A protein surface that sets charged side chains beside exposed hydrophobic ones poses a chemical problem: a binder must cover the nonpolar patches while finding partners for any charges it takes out of water. The site studied here, on an MmcQ/YjbR family DNA-binding protein from a Flavobacteriales bacterium, was such a surface, and the binder was an antibody Fv. All complexes were modeled, and every binding outcome was predicted from them rather than measured.

Target sequence: MDAQTAREMALDMPGTAEKEHFGRPSYSVKKKIYMTLWLDDHRAVMKLTPDQQRALHEGHPEAFAAVPNKWGQHGWTNVFMGHCDERLFRYAMDLAWRNVAPKWILPTREAPPRVS

Starting binder: VH: EVQLLESGGGLVQPGGSLRLSCAASGFTFSDYNMSWVRQAPGKGLEWVSSILAIGGPTYYADSVKGRFTISRDNSKNTLYLQMNSLRAEDTAVYYCARGPKDEPGGKPGKIVWGQGTTVTVSS VL: QAVLTQPASLSASPGASASLTCTLRSGINVGFSIIYWYQQKPGSPPQYLLRYYSDSAKQQGSGVPSRFSGSKDASANAGILLISGLQSEDEADYYCMIYHKGGKVFGGGTKLTVL

The prefixes H: and L: mark the binder's heavy and light chains, and residues without a prefix belong to the target. Numbering runs sequentially along each chain. Each round made one replacement in the template, meaning the best design up to that point.

At the start, L:Tyr36, L:Arg51, L:Tyr99 and H:Pro100 gathered around the target's Asp40, while H:Asn33 and H:Leu52 met Asp41. Nonpolar contacts included the light chain against Leu39 and CDR-H2 against Phe80.

## Round 1: L:Tyr53Val

Under L:Tyr53Val, predicted binding to the target was worse. The tyrosine, in CDR-L2, had rested against Glu20 and Leu39. The valine variant could not be placed reliably on the target, so its contacts were unknown. Valine is short and branches near the backbone, and it probably could not span the surface that the ring had covered. The template kept its tyrosine.

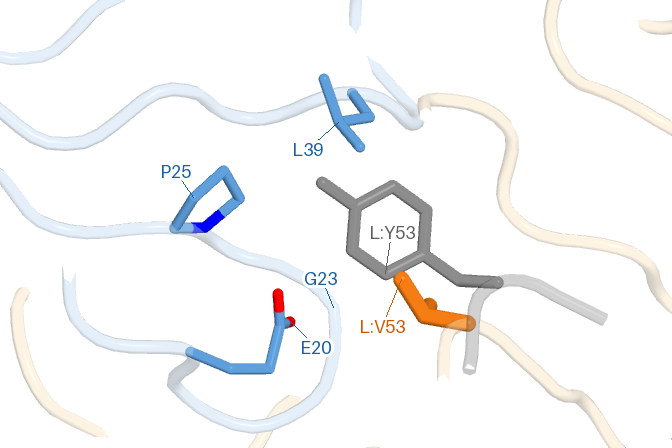
L:Tyr53Val is shown with the old side chain in gray, the new one in orange, and target residues Glu20, Gly23, Pro25 and Leu39 in blue. Only one of the repeated predictions is pictured each time, with dashes for its possible hydrogen bonds; the text goes by what most predictions agree on, which may be fewer bonds.

## Round 2: H:Gly56Phe

The H:Gly56Phe variant was predicted to be a stronger binder than the template. Glycine at this CDR-H2 position had made no lasting contact, whereas phenylalanine lay against Phe80. Bringing aromatic rings together hides nonpolar surface from water, which plausibly explained the gain.

The variant came out ahead despite losing hydrogen bonds from L:Ser54 to Glu20, from L:Tyr99 to the Asp40 backbone, and from the L:Gly102 backbone to His42. It became the template.

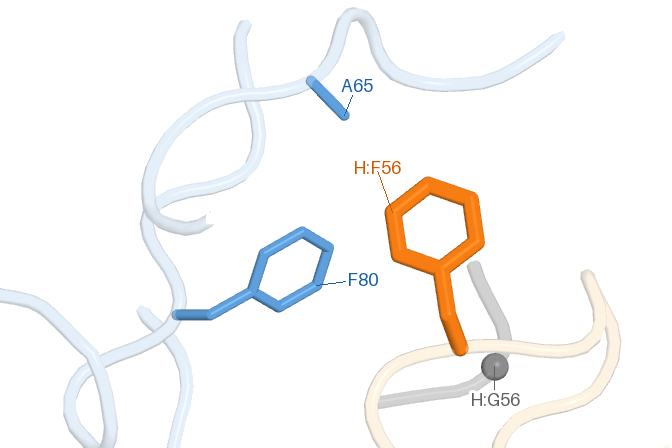
H:Gly56Phe is shown beside target residues Ala65 and Phe80.

## Round 3: H:Gly106Asp

In the H:Gly106Asp variant, the modeled association with the target was weaker than in the template. This CDR-H3 glycine had no consistent partner, and aspartate only grazed Arg24, so the contacts did not explain the loss. Glycine permits backbone angles that other residues resist, and the loop may have needed that freedom. Glycine stayed.

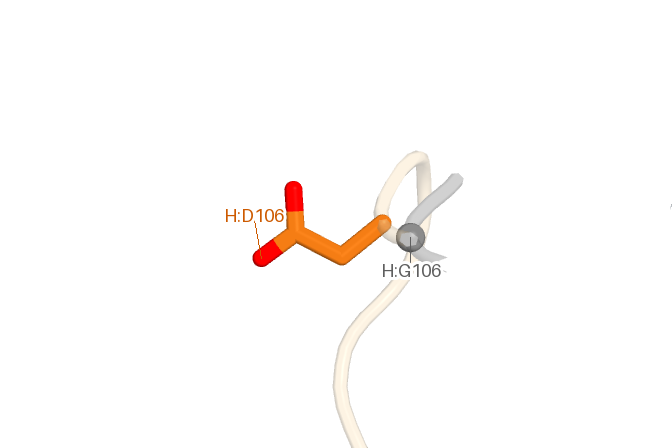
H:Gly106Asp is shown with the old binder overlaid on the new pose and no target residue near enough to draw.

## Round 4: H:Pro57Asn

After H:Pro57Asn, the binder was expected to bind far more loosely. Proline had pressed against Phe80, next to the newly installed H:Phe56, and with asparagine no dependable arrangement of the complex emerged. Proline offers a nonpolar ring and also restrains the backbone. A flexible, polar residue may have cost CDR-H2 both its packing and its shape. The replacement was dropped.

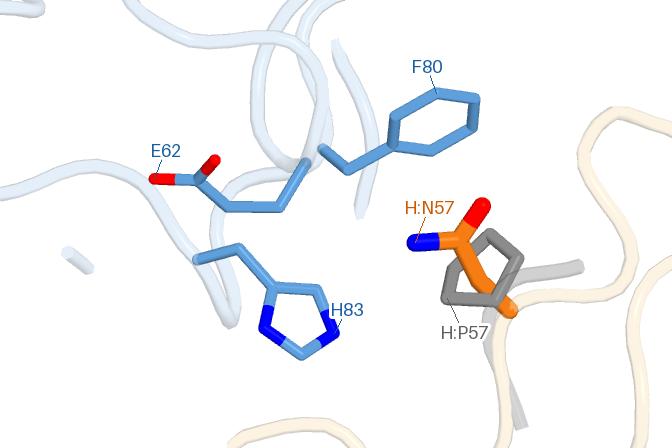
H:Pro57Asn is shown with target residues Glu62, Phe80 and His83.

## Round 5: L:Tyr99Ser

Under L:Tyr99Ser, predicted binding was far better. In the template, this CDR-L3 tyrosine had leaned on Asp40 without hydrogen bonding to it. Serine kept the contact and added a hydrogen bond. Around it, L:Tyr36 settled against Asp40, L:Lys104 gained a hydrogen bond to the Asp40 backbone, and L:Ser54 recovered its bond to Glu20.

Both tyrosine and serine carry a hydroxyl, but serine holds it close to the main chain. The likely reading was that removing the ring let Asp40 sit more snugly among the light-chain loops, with a donor at a suitable distance. This variant became the template.

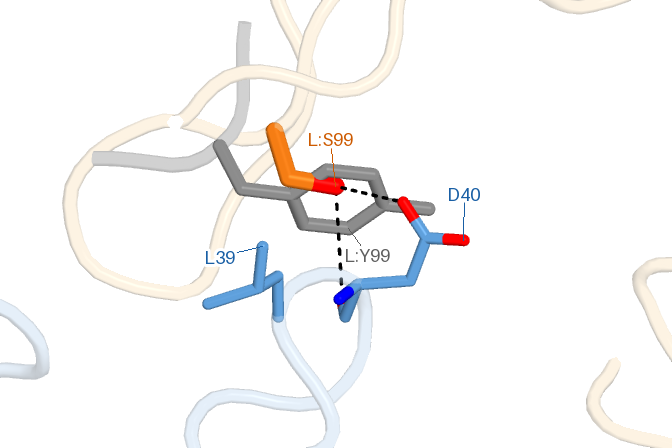
L:Tyr99Ser is shown beside target residues Leu39 and Asp40.

## Round 6: L:Ser99Arg

The L:Ser99Arg variant was computed to be a far weaker binder than the template. Serine had both touched Asp40 and hydrogen bonded to it, while the arginine complex was too uncertain for contacts to be assigned. A positive charge can pair with aspartate only if there is room for the side chain carrying it. As with tyrosine, bulk was the probable obstacle. Serine was retained.

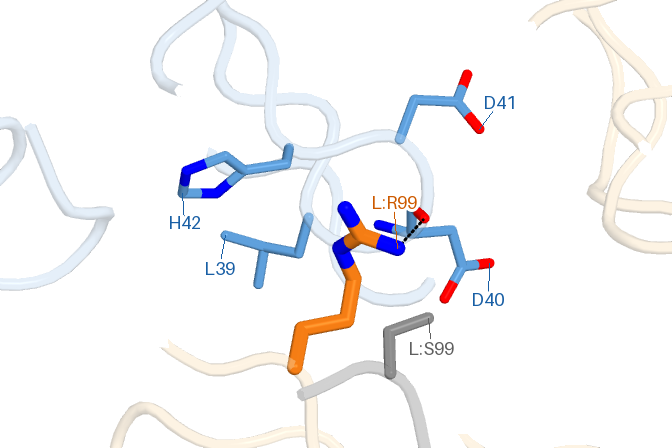
L:Ser99Arg is shown with target residues Leu39, Asp40, Asp41 and His42.

## Round 7: L:Ile34Gly

In the L:Ile34Gly variant, the predicted hold on the target was weaker than in the template. Isoleucine, in CDR-L1, had covered part of Leu39, and glycine made no persistent contact. L:Arg51 gained a salt bridge to Asp40, but this apparently did not repay the loss of hydrophobic packing. The template was unchanged.

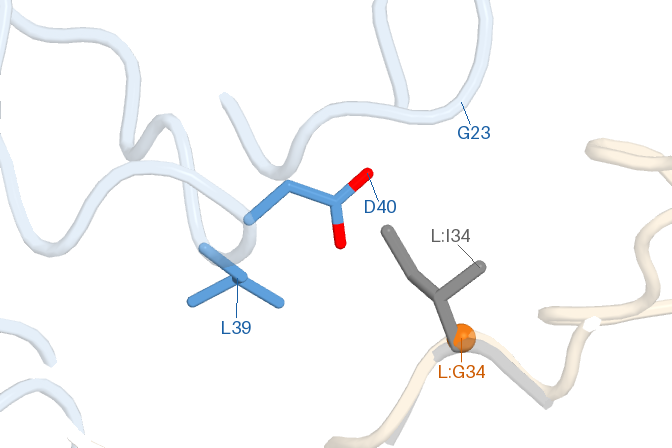
L:Ile34Gly is shown with target residues Gly23, Leu39 and Asp40.

## Round 8: L:Ile34Arg

After L:Ile34Arg, the binder was expected to bind about as before. Arginine gave up the contact with Leu39 in exchange for a hydrogen bond to the Gly23 backbone and a salt bridge with Asp40. Taken with the glycine result, this suggested that the position needed a side chain able to reach the target, and that polar contacts could stand in for nonpolar ones. With no clear advantage to arginine, isoleucine stayed.

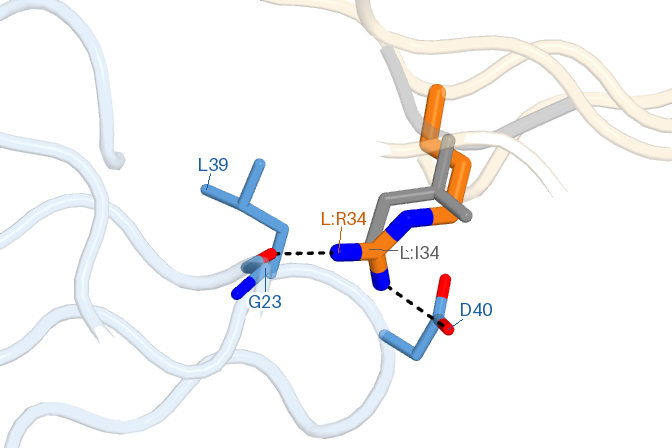
L:Ile34Arg is shown among target residues Gly23, Leu39 and Asp40.

## Round 9: L:Gly102His

Under L:Gly102His, modeled binding was worse. Glycine in CDR-L3 had only brushed His42, and the new histidine made fuller contact with it. The added contact did not account for the outcome. One possibility was that a side chain here strained the turn of the loop, costing more than the packing returned. The template kept glycine.

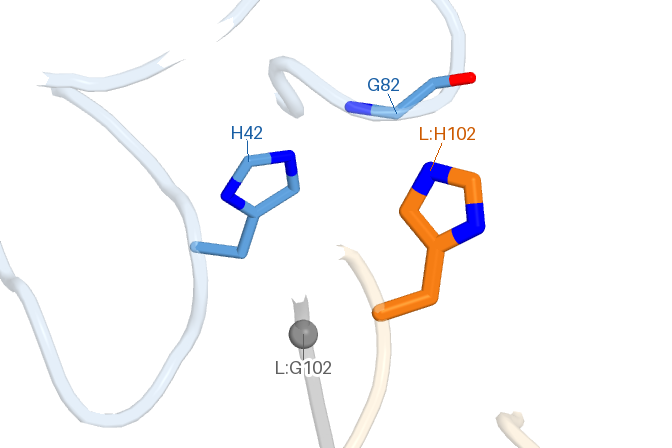
L:Gly102His is shown beside target residues His42 and Gly82.

## Round 10: L:Ser99Lys

The L:Ser99Lys variant was predicted to be a much weaker binder than the template. It removed the hydroxyl that had bonded to Asp40 and yielded no trustworthy bound structure. Lysine is slimmer than arginine but still long, and the similar result strengthened the inference that fit mattered more here than opposite charge. Serine again remained.

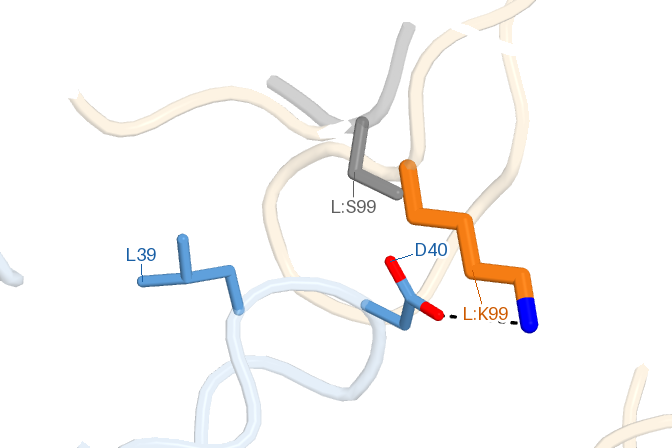
L:Ser99Lys is shown with target residues Leu39 and Asp40.

## Round 11: L:Ser99Ile

In the L:Ser99Ile variant, computed binding was weaker than in the template. Isoleucine has no side-chain donor for Asp40, and it made only glancing contact with that residue, Leu39 and His42. L:Tyr36 no longer packed against Asp40, L:Tyr53 left Gly23, and L:Lys104 lost its bond to the Asp40 backbone.

Asp40 did gain a contact with H:Pro100 and a salt bridge with L:Arg51, but these seemed insufficient. All the residues tried at this position were consistent with a preference for a small hydrogen-bond donor, and serine was kept.

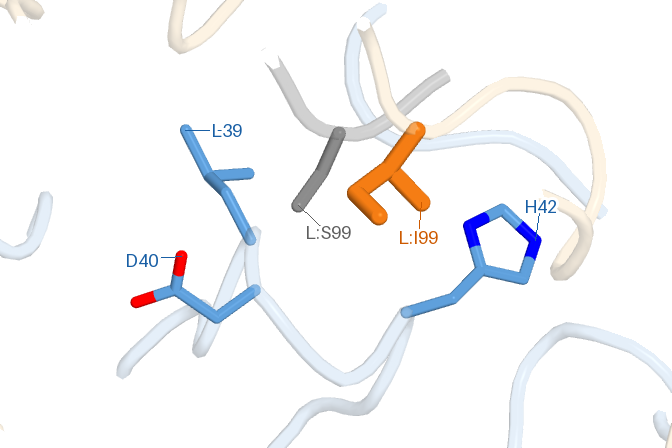
L:Ser99Ile is shown with target residues Leu39, Asp40 and His42.

## Round 12: L:Arg51Glu

After L:Arg51Glu, the binder was expected to bind more loosely. In the template, this framework arginine made only marginal contact with Phe22 and Asp40, and glutamate retained just the light touch on Phe22. Little packing changed, but charges act beyond contact distance, so repulsion from Asp40 was a reasonable explanation. The replacement was not carried forward.

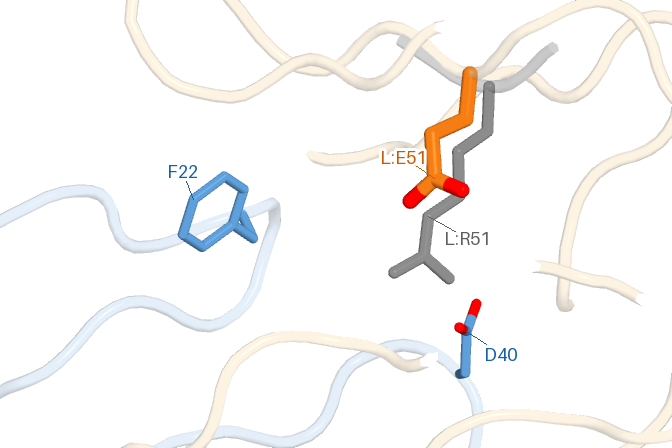
L:Arg51Glu is shown beside target residues Phe22 and Asp40.

## Round 13: L:Arg51Gln

Under L:Arg51Gln, predicted binding was essentially unaffected. Glutamine lost even the faint contacts with Phe22 and Asp40. Because it resembles glutamate in size but is neutral, it helped separate losing a positive charge from gaining a negative one. The negative charge appeared to be what had hurt in the previous round. Arginine stayed in the template.

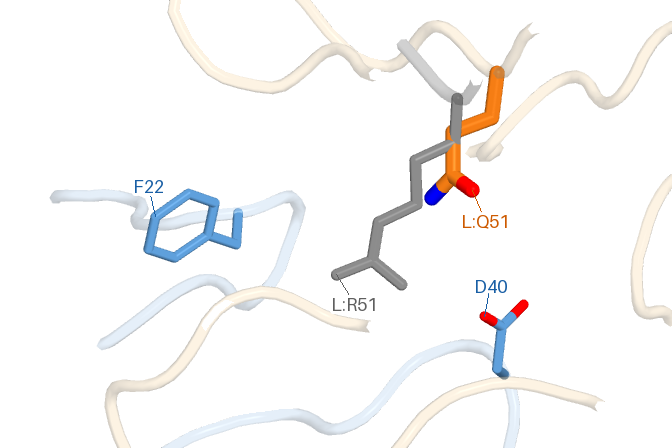
L:Arg51Gln is shown with target residues Phe22 and Asp40.

## Round 14: H:Glu103Asp

The H:Glu103Asp variant was predicted to be a stronger binder than the template. Glutamate in CDR-H3 had skimmed Arg24 and Trp38, whereas aspartate hydrogen bonded to Arg24 through its own backbone. The H:Pro104 backbone also bonded to Arg24, and H:Pro100 came against Asp40. L:Tyr53 shifted from Gly23 to Pro25, while H:Pro108 and L:Ala57 lost contact with Phe22.

The charge was the same and the new hydrogen bonds came from the main chain, so the shorter side chain probably helped by letting the loop settle differently. The replacement was kept.

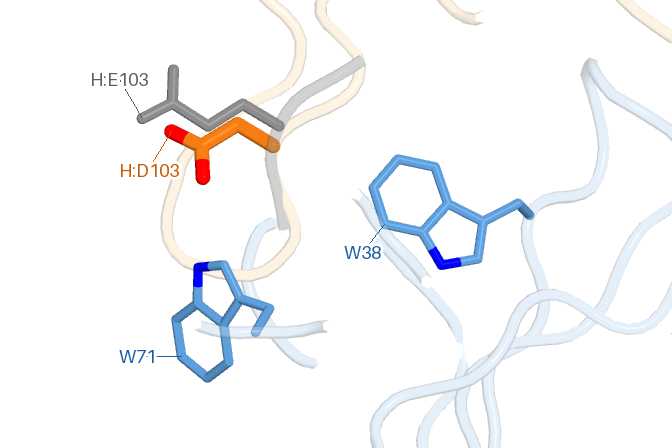
H:Glu103Asp is shown with target residues Trp38 and Trp71.

## What the target asked of a binder

The best design combined H:Gly56Phe/H:Glu103Asp/L:Tyr99Ser. It was predicted to bind far better than the start, and its interface was modeled with confidence.

Final binder: VH: EVQLLESGGGLVQPGGSLRLSCAASGFTFSDYNMSWVRQAPGKGLEWVSSILAIGFPTYYADSVKGRFTISRDNSKNTLYLQMNSLRAEDTAVYYCARGPKDDPGGKPGKIVWGQGTTVTVSS VL: QAVLTQPASLSASPGASASLTCTLRSGINVGFSIIYWYQQKPGSPPQYLLRYYSDSAKQQGSGVPSRFSGSKDASANAGILLISGLQSEDEADYYCMISHKGGKVFGGGTKLTVL

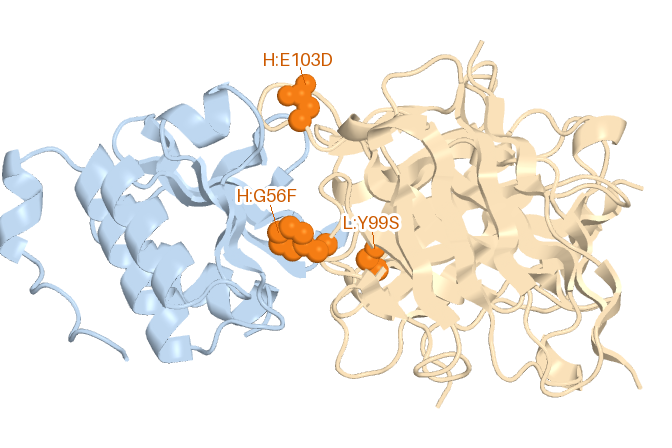
The whole final complex is shown with the target in pale blue, the binder in pale orange, and the side chains changed by H:Gly56Phe/H:Glu103Asp/L:Tyr99Ser as orange spheres.

The predictions favored well-placed hydrogen-bond donors at the target's acidic residues. L:Ser99 and L:Tyr36 served Asp40, H:Asn33 served Asp41, and L:Ser54 and L:Ser56 served Glu20. The target's basic residues were met by CDR-H3, whose backbone bonded to Arg24 while H:Asp102 paired with Arg43.

On the nonpolar patches, the predictions favored rings: H:Phe56 and H:Pro57 at Phe80, and L:Tyr53 across Pro25 and Leu39. L:Phe32 and H:Pro104 also packed broadly in the final model, although neither was varied. Position L:34 needed reach, which isoleucine or arginine supplied, and L:51 accepted arginine or neutral glutamine.

The predictions argued against bulky residues at L:99, even positively charged ones, and against a negative charge at L:51. They also disfavored trimming L:Tyr53 or L:Ile34, exchanging H:Pro57 for asparagine, and giving up the loop glycines H:Gly106 and L:Gly102, at least for the residues tried.